The target was the protein required for attachment to host cells, from Bacteroidota.

Target sequence: MKTEKKLGIWMDHSTANLMEFTSDPIDIKPIESAFNHDPKADASGGSENEMHNKEQHNEAGYYKKLGTIIKEYNEVVLFGPTNAKVELFNLLKADHAYAGIKFEIMPSDKMTDNQQHAFVRAHFSRNQL

Starting antibody Fv: VH: QVQLQESGPGLVKPSETLSLTCTVSGFSVGDASWHWVRQAPGKGLEWLGVIYSDGDTSYNTPFTSRLTISVDTSKNQFSLKLSSVTAADTAVYYCARSDNTALDHWGQGTLVTVSS VL: EIVLTQSPDFQSVTPKEKVTITCRASQSIFKVLHWYQQKPDQSPKLLIKHASTLHSGIPSRFSGSGSGTDFTLTINSLEAEDAATYYCQQVLLEYKTFGQGTKLEIK

The predicted pose of the binder on its target:
């Protein structure tokens, strides 16, 4: 039987921490690194419309990079304190390439790395029978 | 046994700053997220904001310019300051702990009246 | 902003009967909704997490269901001590919101 590939992503609009759940739940190793979204890196001065377009482009790039990694997995849990998890989900749900991936959306407070790893471990361990 | 207790002045004059403290016992304030919720007399619950274990905050939109939530780990307390108060800020104020977003422990609440 | 609309605002209820309270979200919140009970002159108390998970110590006559936009709190065989105001809360987004409340009174 082929191994199911499972991914936990704790995220907000700036950072995503990706944590692959292996068949050995005792030692979850993150898929480093945190993806960083820096809207200031593209702000070079200009009209308000130009800045809004650059900000939207940066968020689309951030979510597109996450989508590229997500394609390699069968199951993904998205969690985090902001709207970012829902925005990513809606973007990917609209794309045929992701139709075979099981997504779950979970609420969370901001968490330490250890808390995030514990969350992912508990989530996928309870889903194994 | 986690316990939360609000304290602070029950009467605040208009335009001044409402200042409350929540004292936490039986749990370290640095290990959870902490919320303020208020309830105007005869009205429903209104979420004000949260301070997370890393010290970051999120405030409900109407309060972003007036609200400050902070933590004092040495006293195991967190606090609320609401500036420029009016009669509309008269309410019972609750502090609460979240466990994965669910508010599982609440203080008894303290009434703050904004009046001349 | 996500708005939660509870129904009814008020209900006069008879002990031992089944009571149903609804909460409707202005957009999908998946199952990311909690229920609270507030008795007169008391702090709110957590009843149900994530739409359907009963919080520790809450009587089994309470149950929750729903997902997306439509959620239900059910009290099977109402008891006199269940006279209270009930609130739903969404916690999907950064800014949490409560429903306006449903007050139950005993006939």
């Amino acid at each position: 039987m082929k191994t199911e590939k499972k991914l936990g992503i704790w995220m907000d609009h700036s950072t995503a921490n990706l944590m692959e759940f292996t068949s050995d739940p005792i030692d979850i190793k993150p898929i480093e690194s945190a993806f960083n979204h820096d809207p200031k890196a593209d702000a070079s001065g200009g009209s308000e419309n130009e800045m809004h377009n650059k900000e939207q482009h940066n968020e689309a790039g951030y979510y597109k990079k996450l989508g590229t990694i997500i394609k390699e997995y069968n199951e993904v849990v998205l969690f985090g304190p902001t709207n970012a998890k829902v925005e990513l989900f809606n973007l990917l749900k609209a794309d045929h390439a992701y139709a075979g991936i099981k997504f779950e959306i979970m609420p969370s407070d901001k968490m330490t790395d250890n808390q995030q790893h514990a969350f992912v471990r508990a989530h996928f361990s309870r889903n194994q029978l | 046994q986690v316990q939360l207790q609000e304290s602070g002045p029950g009467l605040v004059k208009p335009s001044e700053t409402l200042s409350l403290t929540c004292t936490v016992s039986g749990f370290s304030v640095g290990d959870a997220s902490w919320h303020w919720v208020r309830q105007a007399p005869g009205k429903g619950l209104e979420w004000l904001g949260v301070i997370y274990s890393d010290g970051d905050t999120s405030y409900n939109t109407p309060f972003t310019s007036r609200l400050t939530i902070s933590v004092d780990t040495s006293k195991n307390q967190f606090s609320l300051k609401l500036s420029s108060v009016t009669a509309a800020d008269t309410a019972v104020y609750y502090c609460a702990r979240s466990d994965n977003t669910a508010l599982d422990h609440w203080g008894q609440g303290t009434l703050v009246t904004v009046s001349s | 902003e996500i708005v939660l609309t509870q129904s009814p605002d008020f209900q006069s209820v008879t002990p031992k009967e089944k009571v149903t309270i609804t909460c409707r979200a202005s957009q999908s919140i998946f199952k990311v909704l909690h229920w609270y009970q507030q008795k007169p002159d008391q702090s709110p108390k957590l009843l149900i997490k994530h739409a359907s998970t009963l919080h520790s110590g809450i009587p089994s006559r309470f149950s929750g269901s729903g997902s997306g936009t439509d959620f239900t709190l059910t009290i099977n065989s109402l008891e006199a001590e269940d006279a209270a105001t009930y609130y739903c809360q969404q916690v999907l987004l950064e800014y949490k919101t409560f429903g306006q409340g449903t007050k139950l009174e005993i006939k």

Every structure and binding outcome described here was computed, and none was measured.

Round 1 put aspartate in place of H:Ser53 in CDR-H2 (H: and L: mark the antibody's heavy and light chains, target residues have no prefix, and each chain is numbered sequentially). Predicted binding fell sharply relative to the reference, meaning the best design so far, here the starting Fv. The serine had only grazed Lys110 and Gln115, and the variant could not be placed reliably on the target. One possible cause was repulsion between the new carboxylate and those of nearby H:Asp54 and H:Asp56. Serine stayed.

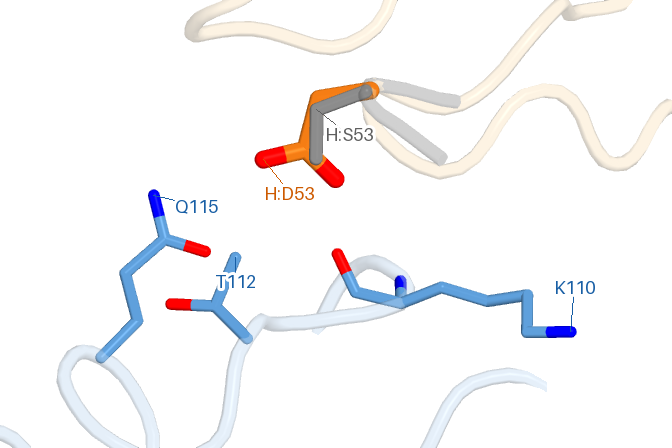
Aspartate (orange) in place of H:Ser53 (gray), with the variant laid onto the earlier design's pose and the target's Lys110, Thr112 and Gln115 in blue. Only one of the repeated predictions is pictured each time, with dashes for its possible hydrogen bonds; the text counts only contacts that most of the models share.

Round 2 tried isoleucine in place of L:Phe30 in CDR-L1, which was predicted to make a far poorer binder than the reference. The phenylalanine had rested against a hydrophobic patch formed by Val86, Phe89 and Ile105, whereas isoleucine yielded no dependable bound structure. Isoleucine is also hydrophobic, so the patch probably needed the reach or flat face of the ring. The edit was dropped.

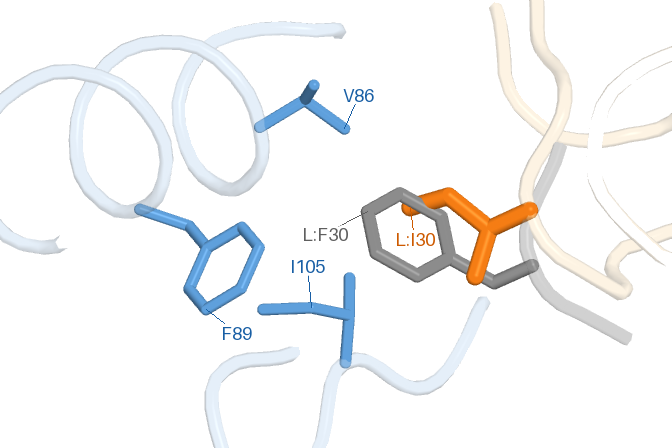
Isoleucine in place of L:Phe30, with the target's Val86, Phe89 and Ile105.

In round 3, lysine in place of L:Val32 in CDR-L1 left the modelled hold on the target much looser than the reference's. Valine had sat against Pro107, and with lysine the binding arrangement became uncertain. A proline ring offers nothing to offset a positive charge, and a long, charged side chain was probably hard to accommodate beside it. Lysine was not kept.

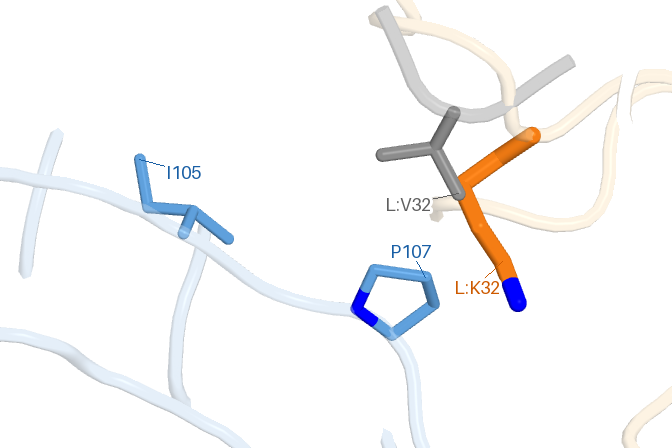
Lysine in place of L:Val32, with the target's Ile105 and Pro107.

Round 4 introduced alanine in place of H:Ser33 in CDR-H1, and the variant ranked about level with the reference for predicted binding. Both residues lay against Asp109. Since alanine is serine without its hydroxyl, the tie suggested that this group contributed little here. The reference kept its serine.

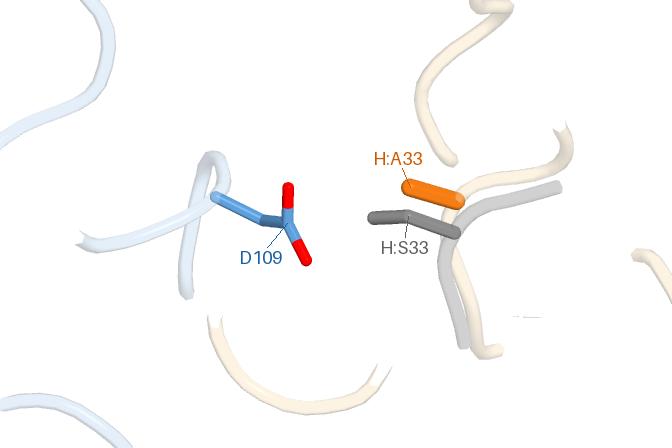
Alanine in place of H:Ser33, with the target's Asp109.

In round 5, modelling suggested that with histidine in place of H:Ser58 the binder gained affinity over the reference. Neither residue made a consistent contact with the target from this CDR-H2 position, so the contacts did not explain the gain. The design carrying H:His58 became the reference.

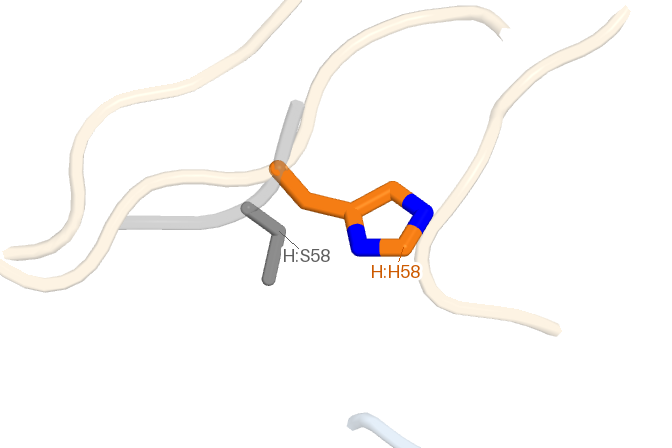
Histidine in place of H:Ser58, with no target residue close enough to be drawn.

Round 6 gave the binder valine in place of H:Tyr52 in CDR-H2, and the expected result was a loss of binding against the new reference. Tyrosine had pressed against Lys110, while valine only brushed that residue and Asp109. An aromatic ring can lie along the hydrocarbon part of a lysine, and valine was probably too short to do the same. A hydrogen bond appeared between H:Ser33 and Asp109 but did not make up the difference, and tyrosine stayed.

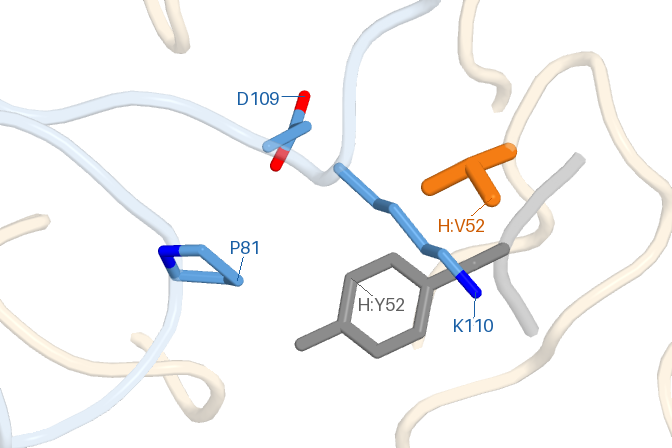
Valine in place of H:Tyr52, with the target's Pro81, Asp109 and Lys110.

Round 7 put leucine in place of L:Phe30, and the computed effect was a large reduction in binding relative to the reference. Where the ring had touched Val86, Phe89 and Ile105, leucine gave no trustworthy complex to inspect. Leucine branches farther from the backbone than isoleucine, yet both fared badly, which pointed to the missing ring more than to the position of the branch. Phenylalanine was retained.

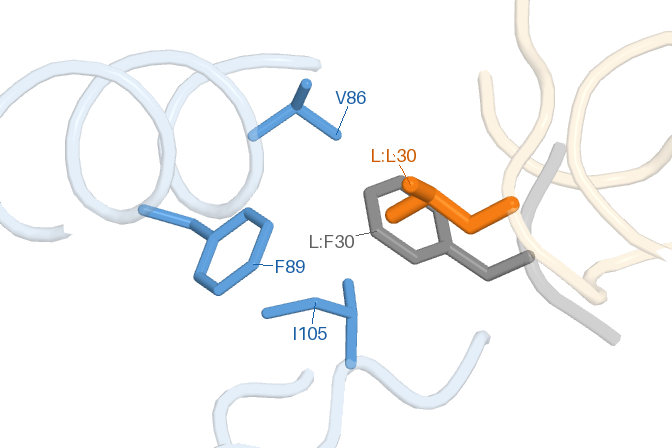
Leucine in place of L:Phe30, with the target's Val86, Phe89 and Ile105.

In round 8, isoleucine in place of L:Leu93 in CDR-L3 was predicted to make a better binder than the reference. Both isomers leaned on Asn83, but the neighbouring L:Glu94 gained a hydrogen bond to the backbone of that residue. Branching close to the main chain restricts the conformations a residue can take, so isoleucine may have settled the loop in a shape that suited the glutamate. L:Ile93 was carried forward with H:His58.

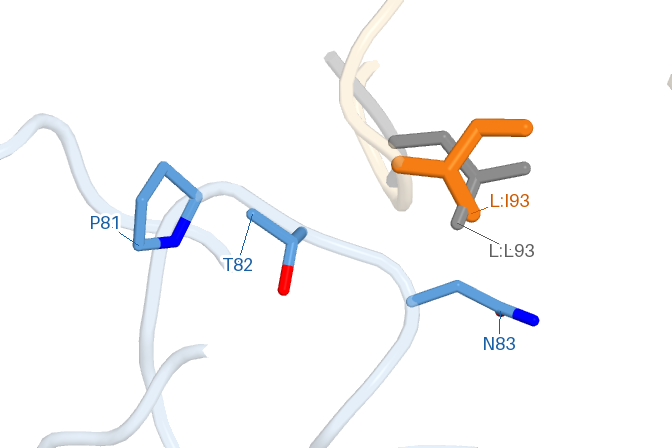
Isoleucine in place of L:Leu93, with the target's Pro81, Thr82 and Asn83.

Round 9 tested asparagine in place of H:Ser33, which left the predicted grip looser than the reference's. Serine made only glancing contact with Asp109 in this reference, while asparagine both lay against it and formed a hydrogen bond to it. Those added contacts did not account for the loss. Given that alanine had been tolerated, the larger amide may have crowded the site or cost more to strip of water than its bond repaid. The edit was set aside.

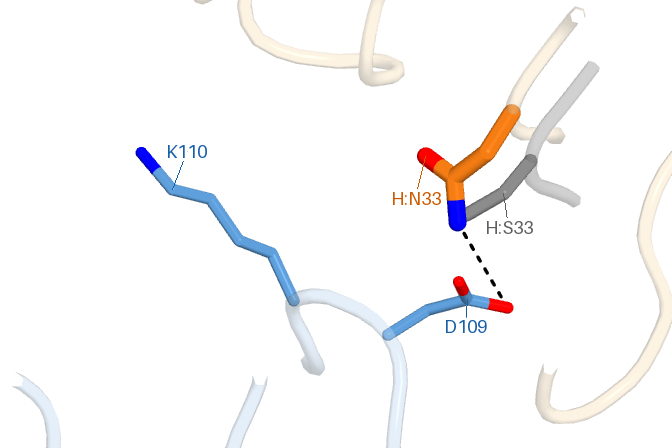
Asparagine in place of H:Ser33, with the target's Asp109 and Lys110.

Round 10 brought alanine in place of L:Val32, and compared with the reference the variant ranked higher for computed binding. Alanine kept the contact with Pro107 using only a methyl group. Taken with the lysine result, this suggested a tight space where a small nonpolar side chain let the surfaces meet more comfortably. L:Ala32 joined H:His58 and L:Ile93 in the reference.

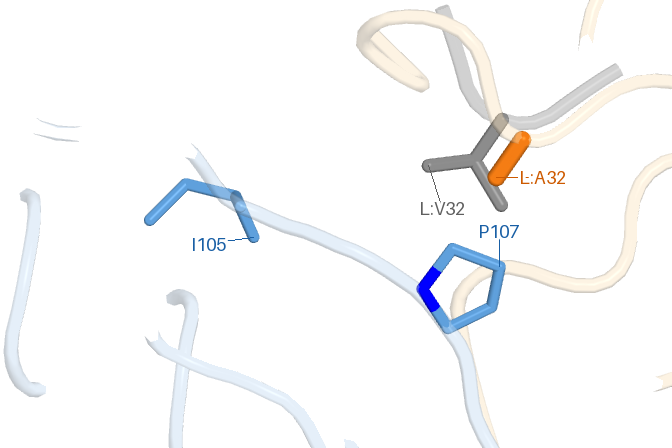
Alanine in place of L:Val32, with the target's Ile105 and Pro107.

In round 11, modelling indicated that with proline in place of H:Ser53 the binder roughly retained the reference's affinity. Serine had no persistent target contact in this design, and proline only skimmed Lys110. Tolerance of a rigid residue with no hydroxyl suggested that the trouble in round 1 had come from adding aspartate more than from removing serine. The reference was unchanged.

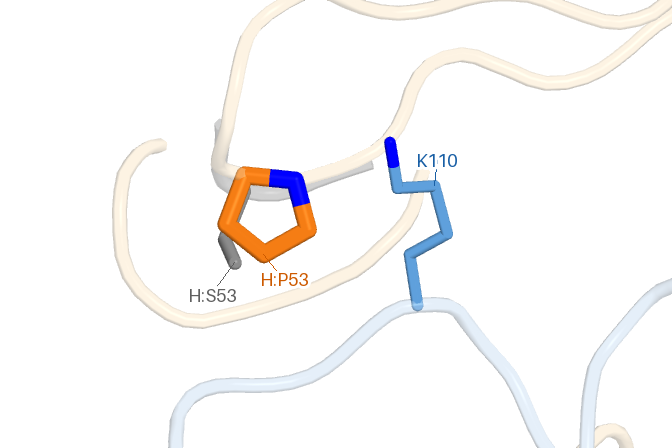
Proline in place of H:Ser53, with the target's Lys110.

Round 12 gave the binder arginine in place of H:Thr101 in CDR-H3, and the predicted result was a severe loss of binding against the reference. Arginine still met Pro107 and Ser108, but the backbone hydrogen bond that threonine had made with Asp109 disappeared, as did the bond from L:Glu94 to the Asn83 backbone. New packing of L:Phe30 with Val86, L:Ile93 with Thr82 and L:Glu94 with Pro81 did not compensate. Although a positive charge near Asp109 might look attractive, the bulky side chain seemed to shift the fit of both chains. Threonine stayed.

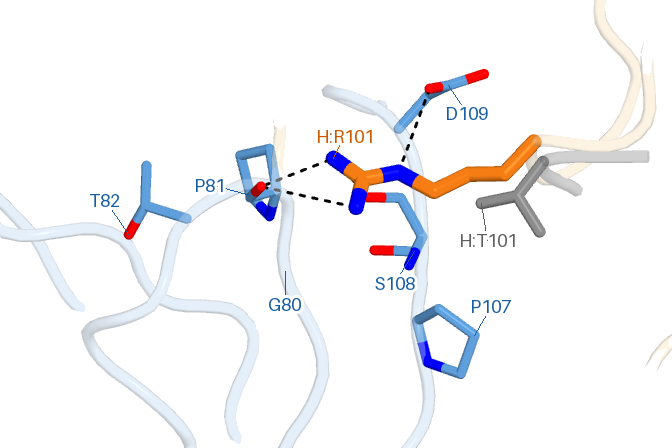
Arginine in place of H:Thr101, with target residues including Pro81, Pro107, Ser108 and Asp109.

In round 13, leucine in place of L:Ile93 loosened the modelled hold relative to the reference. This edit reversed round 8, now with L:Ala32 present. Contact with Asn83 persisted, and L:Phe30 and L:Glu94 picked up packing with Val86 and Pro81 respectively, but the glutamate lost its hydrogen bond to the Asn83 backbone. That bond had now come and gone with isoleucine, supporting the idea that this position acted through its neighbour. Isoleucine was kept.

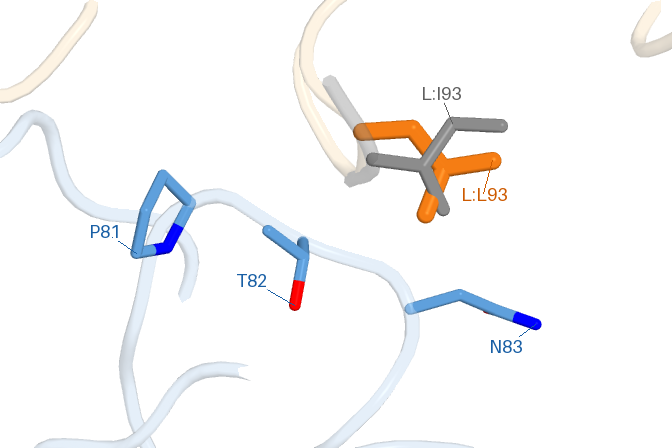
Leucine in place of L:Ile93, with the target's Pro81, Thr82 and Asn83.

Round 14 put serine in place of L:Glu94 in CDR-L3, and the variant ranked below the reference for predicted binding. Both residues formed a main-chain hydrogen bond with the Pro81 backbone. Glutamate had also lain against Thr82 and bonded to the Asn83 backbone, whereas serine turned its hydroxyl to the backbone of Pro81. Elsewhere, L:Phe30 gained contact with Val86 and L:His50 with Pro107. Serine apparently lacked the reach for the more useful interactions, and glutamate remained.

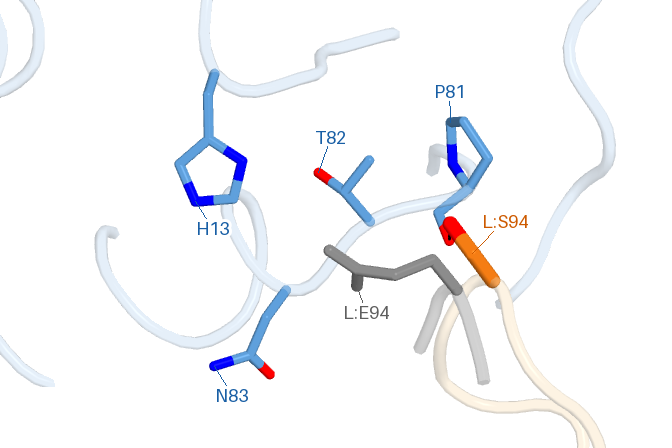
Serine in place of L:Glu94, with the target's His13, Pro81, Thr82 and Asn83.

In round 15, the calculations suggested that with arginine in place of H:Tyr52 the binder lost affinity relative to the reference. Tyrosine had fitted against Asp109 and Lys110, while arginine scarcely reached Pro81 and Asp109. The salt bridge between H:Asp56 and Lys110 was also lost, although H:Asn100 gained a backbone hydrogen bond to Asp109. The added positive charge may have disturbed the pairing around the lysine, and, as with valine, the ring's packing went unreplaced. The edit was not adopted.

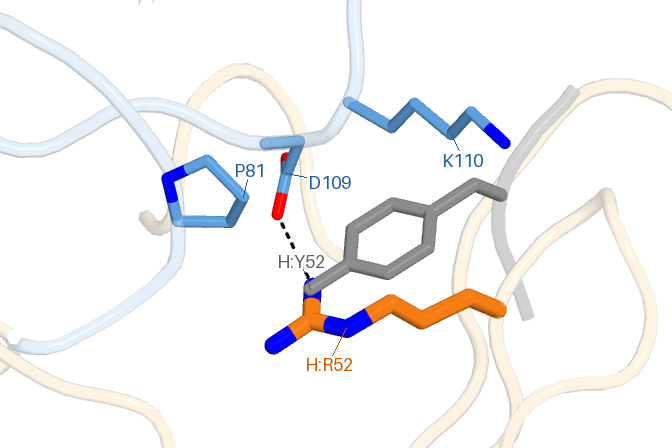
Arginine in place of H:Tyr52, with the target's Pro81, Asp109 and Lys110.

Round 16 tried methionine in place of L:Val91 in CDR-L3, and the expected result was weaker binding than the reference's. Valine had nestled against Pro107, which the longer methionine hardly met. H:Thr101 also lost its contact with Ser108 and its backbone hydrogen bond to Asp109. New bonds to Asp109 from H:Ser33 and the H:Asn100 backbone, and contact between H:Tyr52 and Pro81, did not offset this. The extra length probably displaced the target loop from its seat against CDR-H3, and valine stayed.

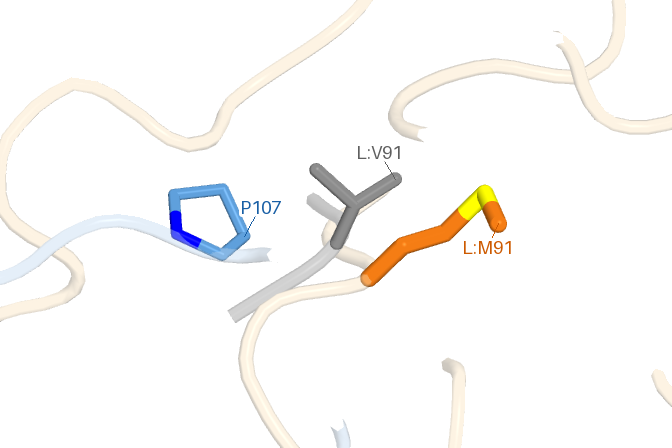
Methionine in place of L:Val91, with the target's Pro107.

The best design of the series was the reference set in round 10, with histidine in place of H:Ser58, isoleucine in place of L:Leu93 and alanine in place of L:Val32. It ranked far above the starting Fv for predicted binding, and its interface was modelled with confidence.

Its sequence: VH: QVQLQESGPGLVKPSETLSLTCTVSGFSVGDASWHWVRQAPGKGLEWLGVIYSDGDTHYNTPFTSRLTISVDTSKNQFSLKLSSVTAADTAVYYCARSDNTALDHWGQGTLVTVSS VL: EIVLTQSPDFQSVTPKEKVTITCRASQSIFKALHWYQQKPDQSPKLLIKHASTLHSGIPSRFSGSGSGTDFTLTINSLEAEDAATYYCQQVLIEYKTFGQGTKLEIK

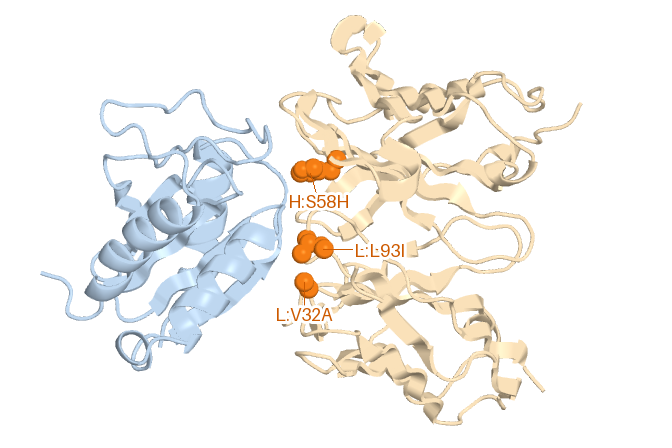
The whole final complex, with the target in pale blue, the binder in pale orange and the side chains that differ from the start as orange spheres.

The predictions favored a binder that held the target's stretch from Pro107 to Lys110 closely. On the heavy chain, that meant an aromatic ring at H:Tyr52 against Asp109 and Lys110, and a compact H:Thr101 with its backbone bonded to Asp109. Salt bridges from H:Asp54 and H:Asp56 to Lys110 and a hydrogen bond from H:Ser98 to Asp109 completed this side, though those positions were not varied. A small residue suited the position of H:Ser33, and H:His58 was preferred for reasons the contacts did not reveal.

On the light chain, the predictions favored small nonpolar side chains around Pro107, namely L:Ala32 and L:Val91, and the ring of L:Phe30 against Phe89 and Ile105. Along Pro81 to Asn83 they preferred the β-branched L:Ile93 beside the long, hydrogen-bonding L:Glu94, while the unvaried L:Leu92 met Lys85 and Val86.

They disfavored replacing either aromatic ring, putting long side chains around Pro107, and adding another acid at H:Ser53. Nor did they reward new contacts for their own sake, since several variants gained hydrogen bonds and still ranked lower.